# Redesigning a nanobody against a Cohaesibacter acetyltransferase

The target is ribosomal-protein-alanine N-acetyltransferase from Cohaesibacter.

Target sequence: MIFPHKTTSLVTNATFEDISVLTAIHRRSFERGWSASEFQSLLGDKLVNCLVLRRSGFRIKDQIIGFVLTRSVLDESEVLTIAMDPDFRKTGGGRHLMTDLMRKLYGDRVAKLFLEVDVSNKPALSLYQNLGFEKVGERKGYYHSDTGNPSLALIMQVELTATPRQHGNQAGGKEA

Starting nanobody, numbered sequentially: EVQLVESGGGLVQAGGSLRLSCVASGITISGDILAWYRQPPGNERDWVATIFFERTSYADSVKGRFTVSRDNAKNTLYLQMNSLEPEDTATYYCWDITNDIWGQGTLVTVSS

Predicted structure:
Amino acid sequence: MIFPHKTTSLVTNATFEDISVLTAIHRRSFERGWSASEFQSLLGDKLVNCLVLRRSGFRIKDQIIGFVLTRSVLDESEVLTIAMDPDFRKTGGGRHLMTDLMRKLYGDRVAKLFLEVDVSNKPALSLYQNLGFEKVGERKGYYHSDTGNPSLALIMQVELTATPRQHGNQAGGKEA
Amino acid sequence: EVQLVESGGGLVQAGGSLRLSCVASGITISGDILAWYRQPPGNERDWVATIFFERTSYADSVKGRFTVSRDNAKNTLYLQMNSLEPEDTATYYCWDITNDIWGQGTLVTVSS
């Protein structure tokens, strides 16, 4: 018999009731965390979607441990932020959030998803590569870190394409 | 019981081809983000390819030589490997990234 205290994880849409938890996670994850009023503004924006990772199990009732915020305009989406509770990092939560996000965006007929990631964040870079993201640019830094080192972010993109219209590339697309 | 089982590995001469299969049971892999990884002898696992619906991505070292595909009716992921080089020698693993499930691997040995 396996342990009765197995936990389960589920990705759901955020609600306004979640803002205090989102704020707390974000402040613990970044040097400059966003405020509750910023989250309220974002969740009220019709172009913004927020997915939360909820954990449940033995003596754990509906605990939010991470989230991802996106803004979608037409057929493109941008990750505005993604954060895991520091106590739950390296548990696969970032992977779970991103895979569910990509599935949702595919169903919404979003063609492209892009994000920025610090080059020093090797685990995130590895995850995004595994998910099919490719580098499409850089934002070269200026000195903003506490260490005084210049920051460098990669701009990465994945194509999701939900509905190819025709074989135009195959039939008429003899382009080099 | 949920498992991924790779097959199709073996010994092949440089320039040859192999097709690897990864059969899933206990889950349906349609709609999942699926990948191939490889582990050369004595080295870390390296990403090879990813597939999500009709979109594929490849590591630079295999672009143009390898093709990932899937057959949802057979619940199977494939890796077609052409123009094999000795540097492609590795144990090849399939990974259902969505569910975080790994296969046990199939050995590919490319002789010069």
């Amino acid at each position: 018999m396996i342990f009765p205290h197995k936990t389960t994880s589920l990705v759901t849409n955020a609600t306004f009731e979640d803002i205090s938890v989102l704020t707390a996670i974000h402040r613990r994850s970044f040097e400059r965390g966003w405020s509750a009023s910023e989250f309220q503004s974002l969740l009220g924006d019709k172009l913004v979607n927020c997915l939360v990772l909820r954990r449940s199990g033995f003596r754990i009732k509906d605990q939010i441990i991470g989230f991802v915020l996106t803004r979608s305009v037409l057929d493109e989406s941008e990750v505005l932020t993604i954060a895991m509770d520091p106590d739950f990092r390296k548990t696969g939560g970032g992977r779970h959030l991103m895979t569910d996000l990509m599935r949702k965006l595919y169903g919404d007929r979003v063609a492209k998803l892009f994000l920025e990631v610090d080059v020093s964040n090797k685990p995130a870079l590895s995850l995004y590569q595994n998910l099919g993201f490719e580098k499409v640019g850089e934002r070269k830094g200026y000195y903003h870190s506490d260490t005084g080192n210049p920051s460098l972010a990669l701009i990465m993109q994945v194509e999701l394409t939900a509905t190819p219209r025709q074989h135009g590339n195959q039939a008429g697309g003899k382009e080099a | 019981e949920v498992q991924l089982v790779e097959s199709g590995g073996g010994l092949v001469q440089a320039g040859g081809s192999l097709r690897l299969s990864c059969v899933a049971s206990g889950i349906t892999i349609s709609g999942d983000i699926l990948a191939w990884y490889r582990q050369p002898p004595g080295n870390e696992r390296d990403w090879v390819a990813t597939i999500f619906f009709e979109r594929t991505s490849y590591a630079d070292s295999v672009k143009g030589r390898f093709t990932v595909s899937r057959d949802n009716a057979k619940n199977t992921l494939y890796l077609q490997m052409n123009s094999l080089e000795p540097e492609d020698t590795a144990t090849y693993y399939c990974w259902d990234i969505t569910n975080d499930i790994w296969g046990q691997g199939t050995l590919v040995t490319v002789s010069s």

All structures and effects here come from computational assessment of the interface, not from experiment.

## S57K and I97V

Q: What happens with a lysine in the binder's CDR2 loop and a smaller side chain in CDR3?

A: The modelled interface improves, and this variant becomes the parent. K57 keeps serine's hydrogen bond to the target's G132 backbone and adds a salt bridge to target E134. V97 still touches target N130 but loses R95 and L131. The new charge pair may outweigh those losses, though neither substitution is tested alone.

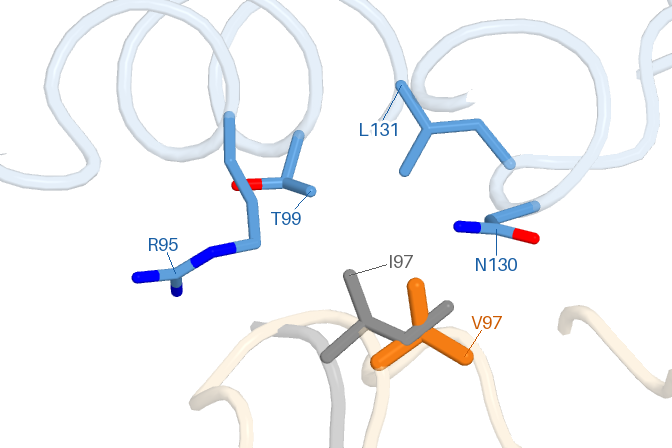
I97V near R95, N130 and L131, with the old side chain gray, the new one orange and these target residues blue. Each close-up shows one of several predicted models, with close polar atoms joined by dashes; some don't hold up in repeat predictions, and the text doesn't count them.

## I33Y and E54V

Q: How does the binder fare with a ring at 33 and valine at 54?

A: It scores far below the parent. No reliable pose emerges, so only the old contacts offer clues. Tyrosine may crowd target M102 and L131, where I33 rests, and valine cannot reproduce E54's hydrogen bonds to target Y106 and A162.

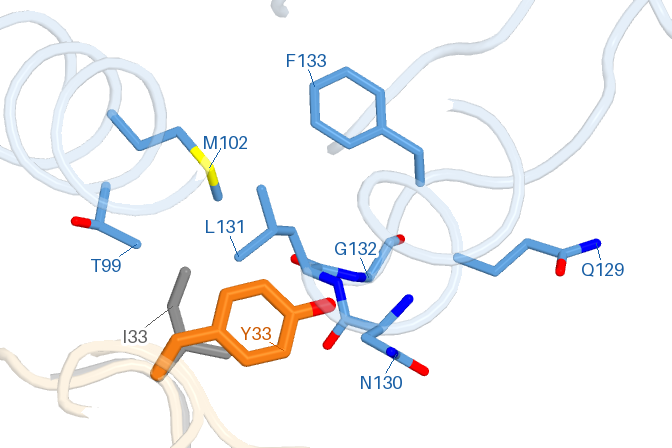
I33Y overlaid on the parent's pose, near target T99, M102 and L131.

## F53Y and V97I

Q: What about adding a hydroxyl at 53 and restoring isoleucine at 97?

A: The predicted effect is positive, and both substitutions carry forward into the new parent. Y53 lies against target Y106 as phenylalanine did, while I97 regains a backbone hydrogen bond to target R95. That bond may help, but the two contributions cannot be separated.

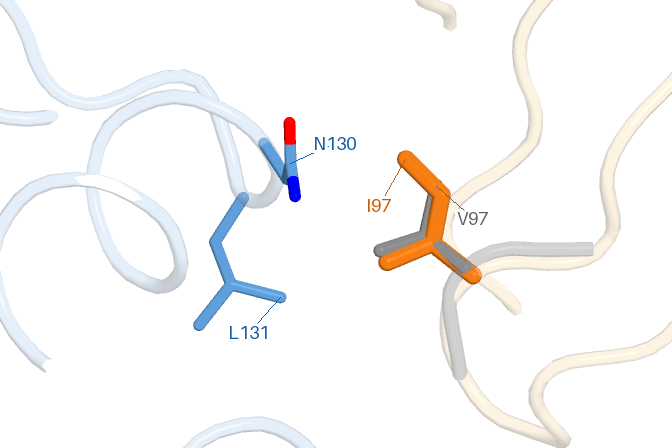
V97I beside target N130 and L131.

## F52I and T98Y

Q: What follows from removing a ring in CDR2 and adding one in CDR3?

A: The modelled interface deteriorates sharply. F52 nestles against target M102, Y106 and L160, whereas I52 meets only target G132. Y98 gains contacts with the target's D100 and R103, but these apparently cannot repay the lost hydrophobic packing.

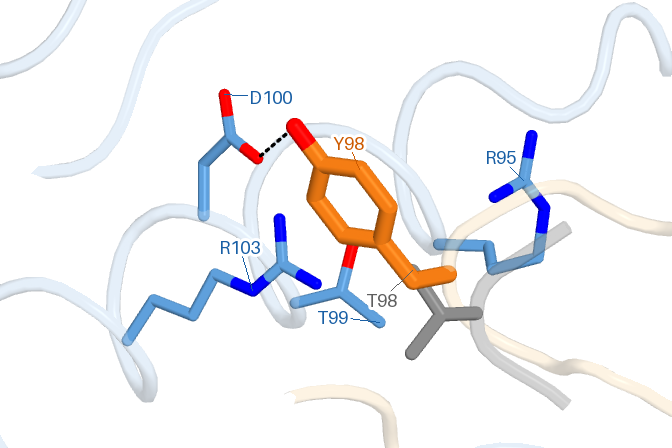
T98Y among target R95, T99, D100 and R103.

## G31N and E54D

Q: How do asparagine in CDR1 and a shorter acid in CDR2 compare with the parent?

A: The pair scores far below it. N31 loses glycine's backbone hydrogen bond to target R103. D54 keeps the charge but only grazes target Y106, T161 and A162, all hydrogen-bond partners of E54, suggesting that reach matters here.

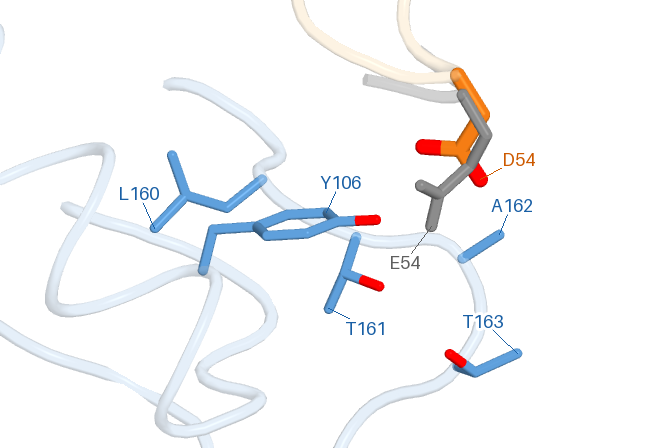
E54D near target Y106, T161 and A162.

## D32E and R55S

Q: What if the acid at 32 grows and the arginine at 55 shrinks to serine?

A: The predicted effect is strongly negative. E32 preserves the salt bridge to target R103. S55 bonds to the backbone of target E159 but gives up arginine's salt bridge and packing, and binder E54 and K57 lose hydrogen bonds too. Those CDR2 losses seem the likelier cause.

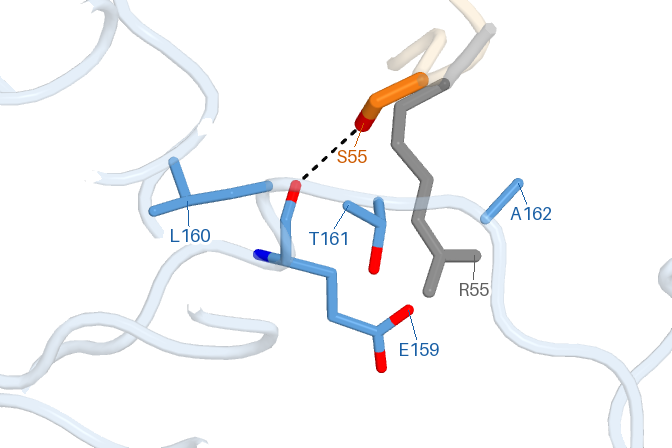
R55S alongside target E159 through A162.

## R55K and I97L

Q: What do two conservative substitutions do?

A: They leave the variant scoring far below the parent. K55 retains the salt bridge to target E159 but lacks arginine's hydrogen bond to the target's L160 backbone, and neighbouring binder E54 loses packing. L97 keeps its contacts and adds target L131. Arginine's branched head may organize this region in a way lysine cannot.

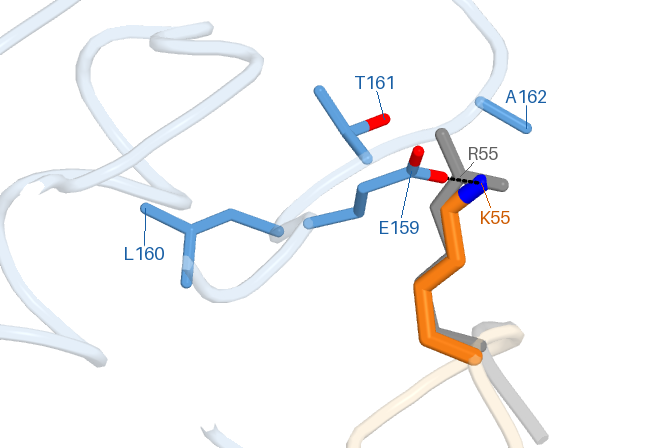
R55K with target E159, L160, T161 and A162.

## G31S and I33D

Q: How does a more polar CDR1 perform?

A: The modelled interface deteriorates severely, and the binder cannot be placed with confidence. In the parent, I33 touches target M102 and L131, a greasy surface where burying aspartate would probably be costly. Serine might also disturb G31's backbone bond to target R103.

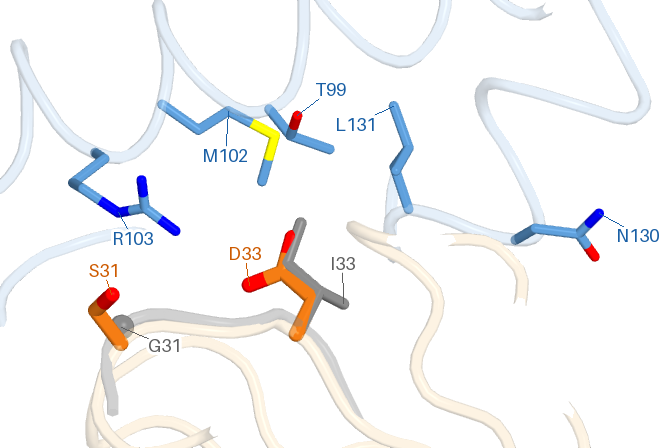
I33D and G31S overlaid on the parent's pose, near target M102, R103 and L131.

## F52W and R55A

Q: What comes of a larger ring at 52 with alanine at 55?

A: This variant scores far below the parent and has no dependable pose. Tryptophan may be too bulky for the space by target M102, Y106 and L160, while alanine cannot form a salt bridge with target E159. Either could be responsible.

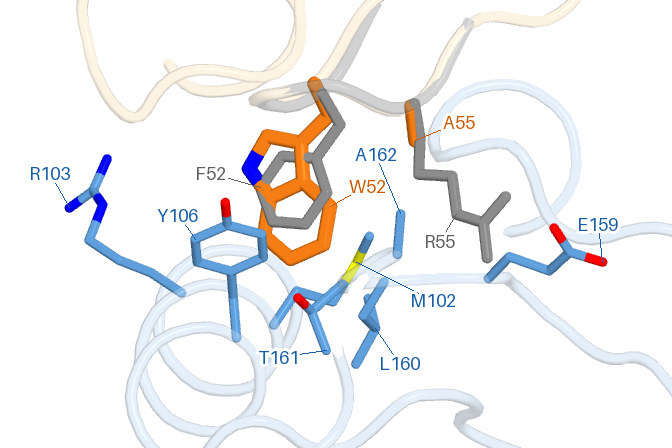
F52W and R55A overlaid on the parent's pose, near target M102, Y106, E159 and L160.

## F52M and N99L

Q: What about flexible methionine at 52 and leucine at 99?

A: The predicted effect is large and negative. M52 contacts target V158 in place of M102, Y106 and L160, while L99, like asparagine before it, merely brushes target R95. As with F52I, binder R55 loses its bond to the target's L160 backbone. Hydrophobicity alone seems insufficient at 52.

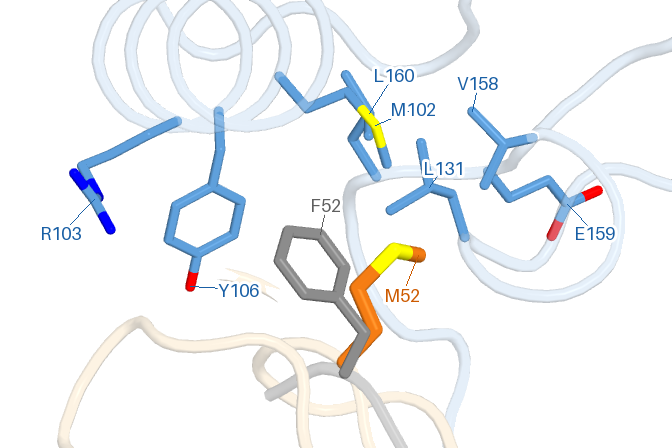
F52M among target M102, Y106, V158 and L160.

## E54M and K57I

Q: What happens when two charged CDR2 residues become hydrophobic?

A: The modelled interface deteriorates greatly, leaving the pose uncertain. Methionine is a poor stand-in for E54's hydrogen bonding, and isoleucine cannot pair with target E134 as K57 does. Removing both sets of polar interactions plausibly explains the drop.

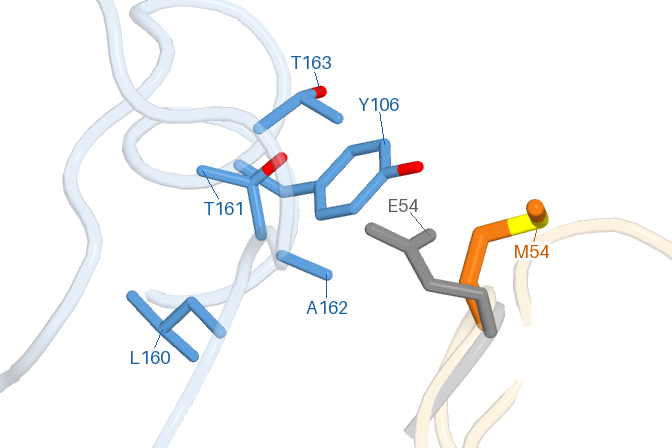
E54M overlaid on the parent's pose, near target Y106, T161 and A162.

## G31R and D32E

Q: How do adjacent arginine and glutamate fare in CDR1?

A: Together they score far below the parent. E32 maintains the salt bridge to target R103, but R31 brings a positive charge near that same arginine and loses glycine's backbone bond. Repulsion is a reasonable suspect, and binder E54, K57 and T98 also lose hydrogen bonds.

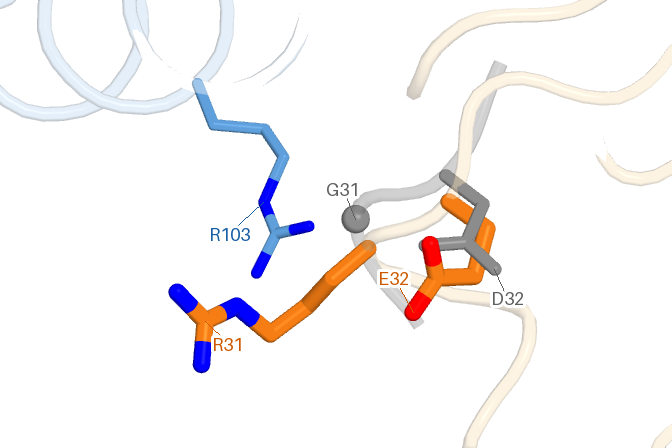
D32E and G31R beside target R103.

## E54Y and I97V

Q: What does tyrosine at 54 do alongside valine at 97?

A: The predicted effect is heavily negative, with no trustworthy pose. Since V97 appears in an earlier improved variant, suspicion falls on Y54. Its rigid ring may not fit where glutamate bonds to target Y106, T161 and A162.

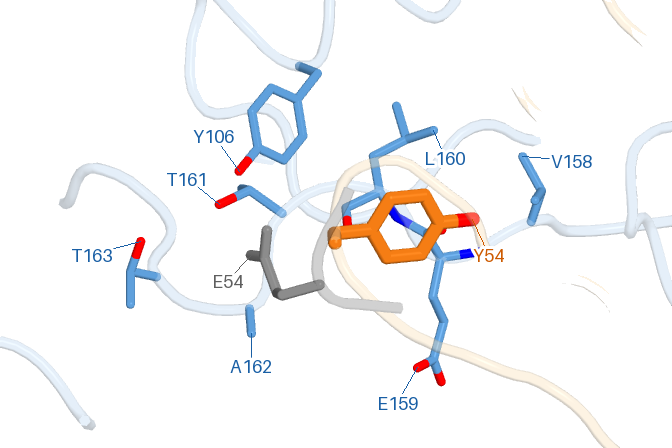
E54Y overlaid on the parent's pose, near target Y106 and V158 through T163.

## S30T and I97L

Q: What about an extra methyl at 30 and a shifted branch at 97?

A: The variant scores far below the parent. S30 only skims target R103, and T30 makes no lasting contact. L97 adds packing against target R95 and L131, while binder I33 shifts from target L131 to T99 and binder E54 loses its bond to target T161. These modest changes do not explain so large a drop.

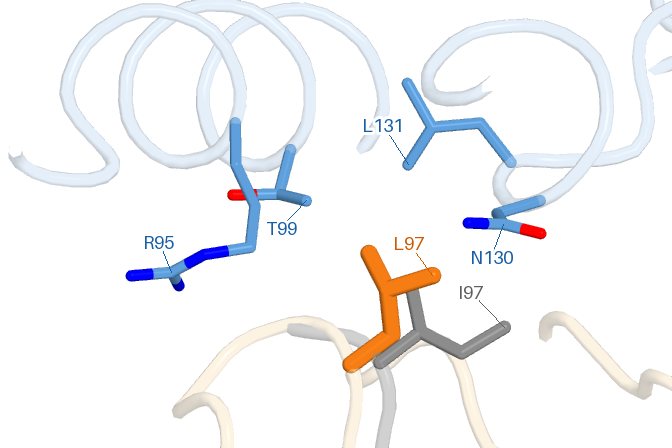
I97L among target R95, T99, N130 and L131.

## W95G and D100T

Q: How does CDR3 respond to giving up a ring and a charge?

A: The modelled interface deteriorates markedly. Glycine has no side chain to replace W95's packing against target N130, and T100 loses the salt bridge that binder D100 makes with target R95. Both losses may contribute.

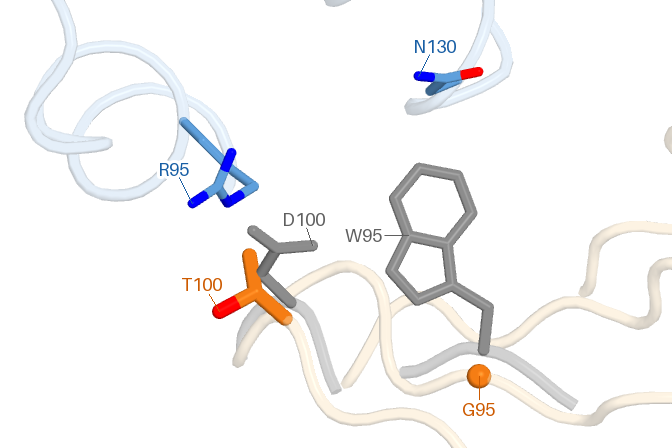
D100T and W95G near target R95 and N130.

## What this target wants from a binder

The best design comes from the F53Y and V97I variant. It scores far above the start and has a confidently predicted interface. Because position 97 reverts, its only net substitutions are F53Y and S57K.

Final sequence: EVQLVESGGGLVQAGGSLRLSCVASGITISGDILAWYRQPPGNERDWVATIFYERTKYADSVKGRFTVSRDNAKNTLYLQMNSLEPEDTATYYCWDITNDIWGQGTLVTVSS

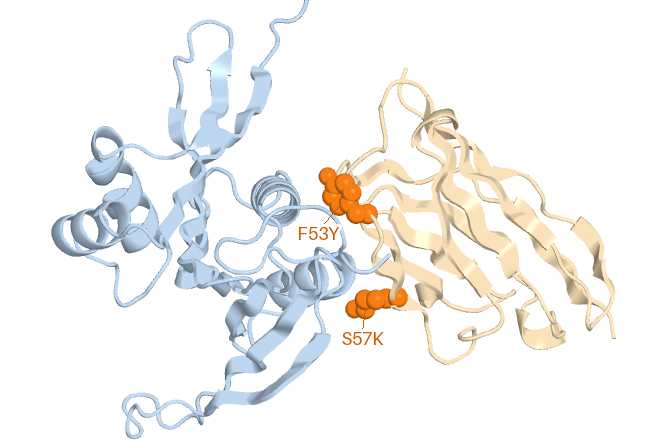
The final complex, with the target pale blue, the binder pale orange and the substituted side chains Y53 and K57 as orange spheres.

The predictions favor a closely fitted hydrophobic centre: binder I33 against target M102 and L131, phenylalanine at 52 against target M102, Y106 and L160, and an aromatic ring at 53 against target Y106.

Around it, they favor complementary charges. Binder D32 and D100 meet target R103 and R95, while binder R55 and K57 meet target E159 and E134. Position 54 appears to need glutamate's reach and hydrogen bonding. Glycine suits 31, and binder W95 and I97 cover target N130.

Substitutions come in pairs here, so these individual preferences remain inferences. The predictions argue against charge or bulk at 33, positive charge beside target R103, and stripping polar groups from CDR2. Even conservative choices deserve caution, as every variant carrying E54D, R55K, D32E or I97L scores far below its parent.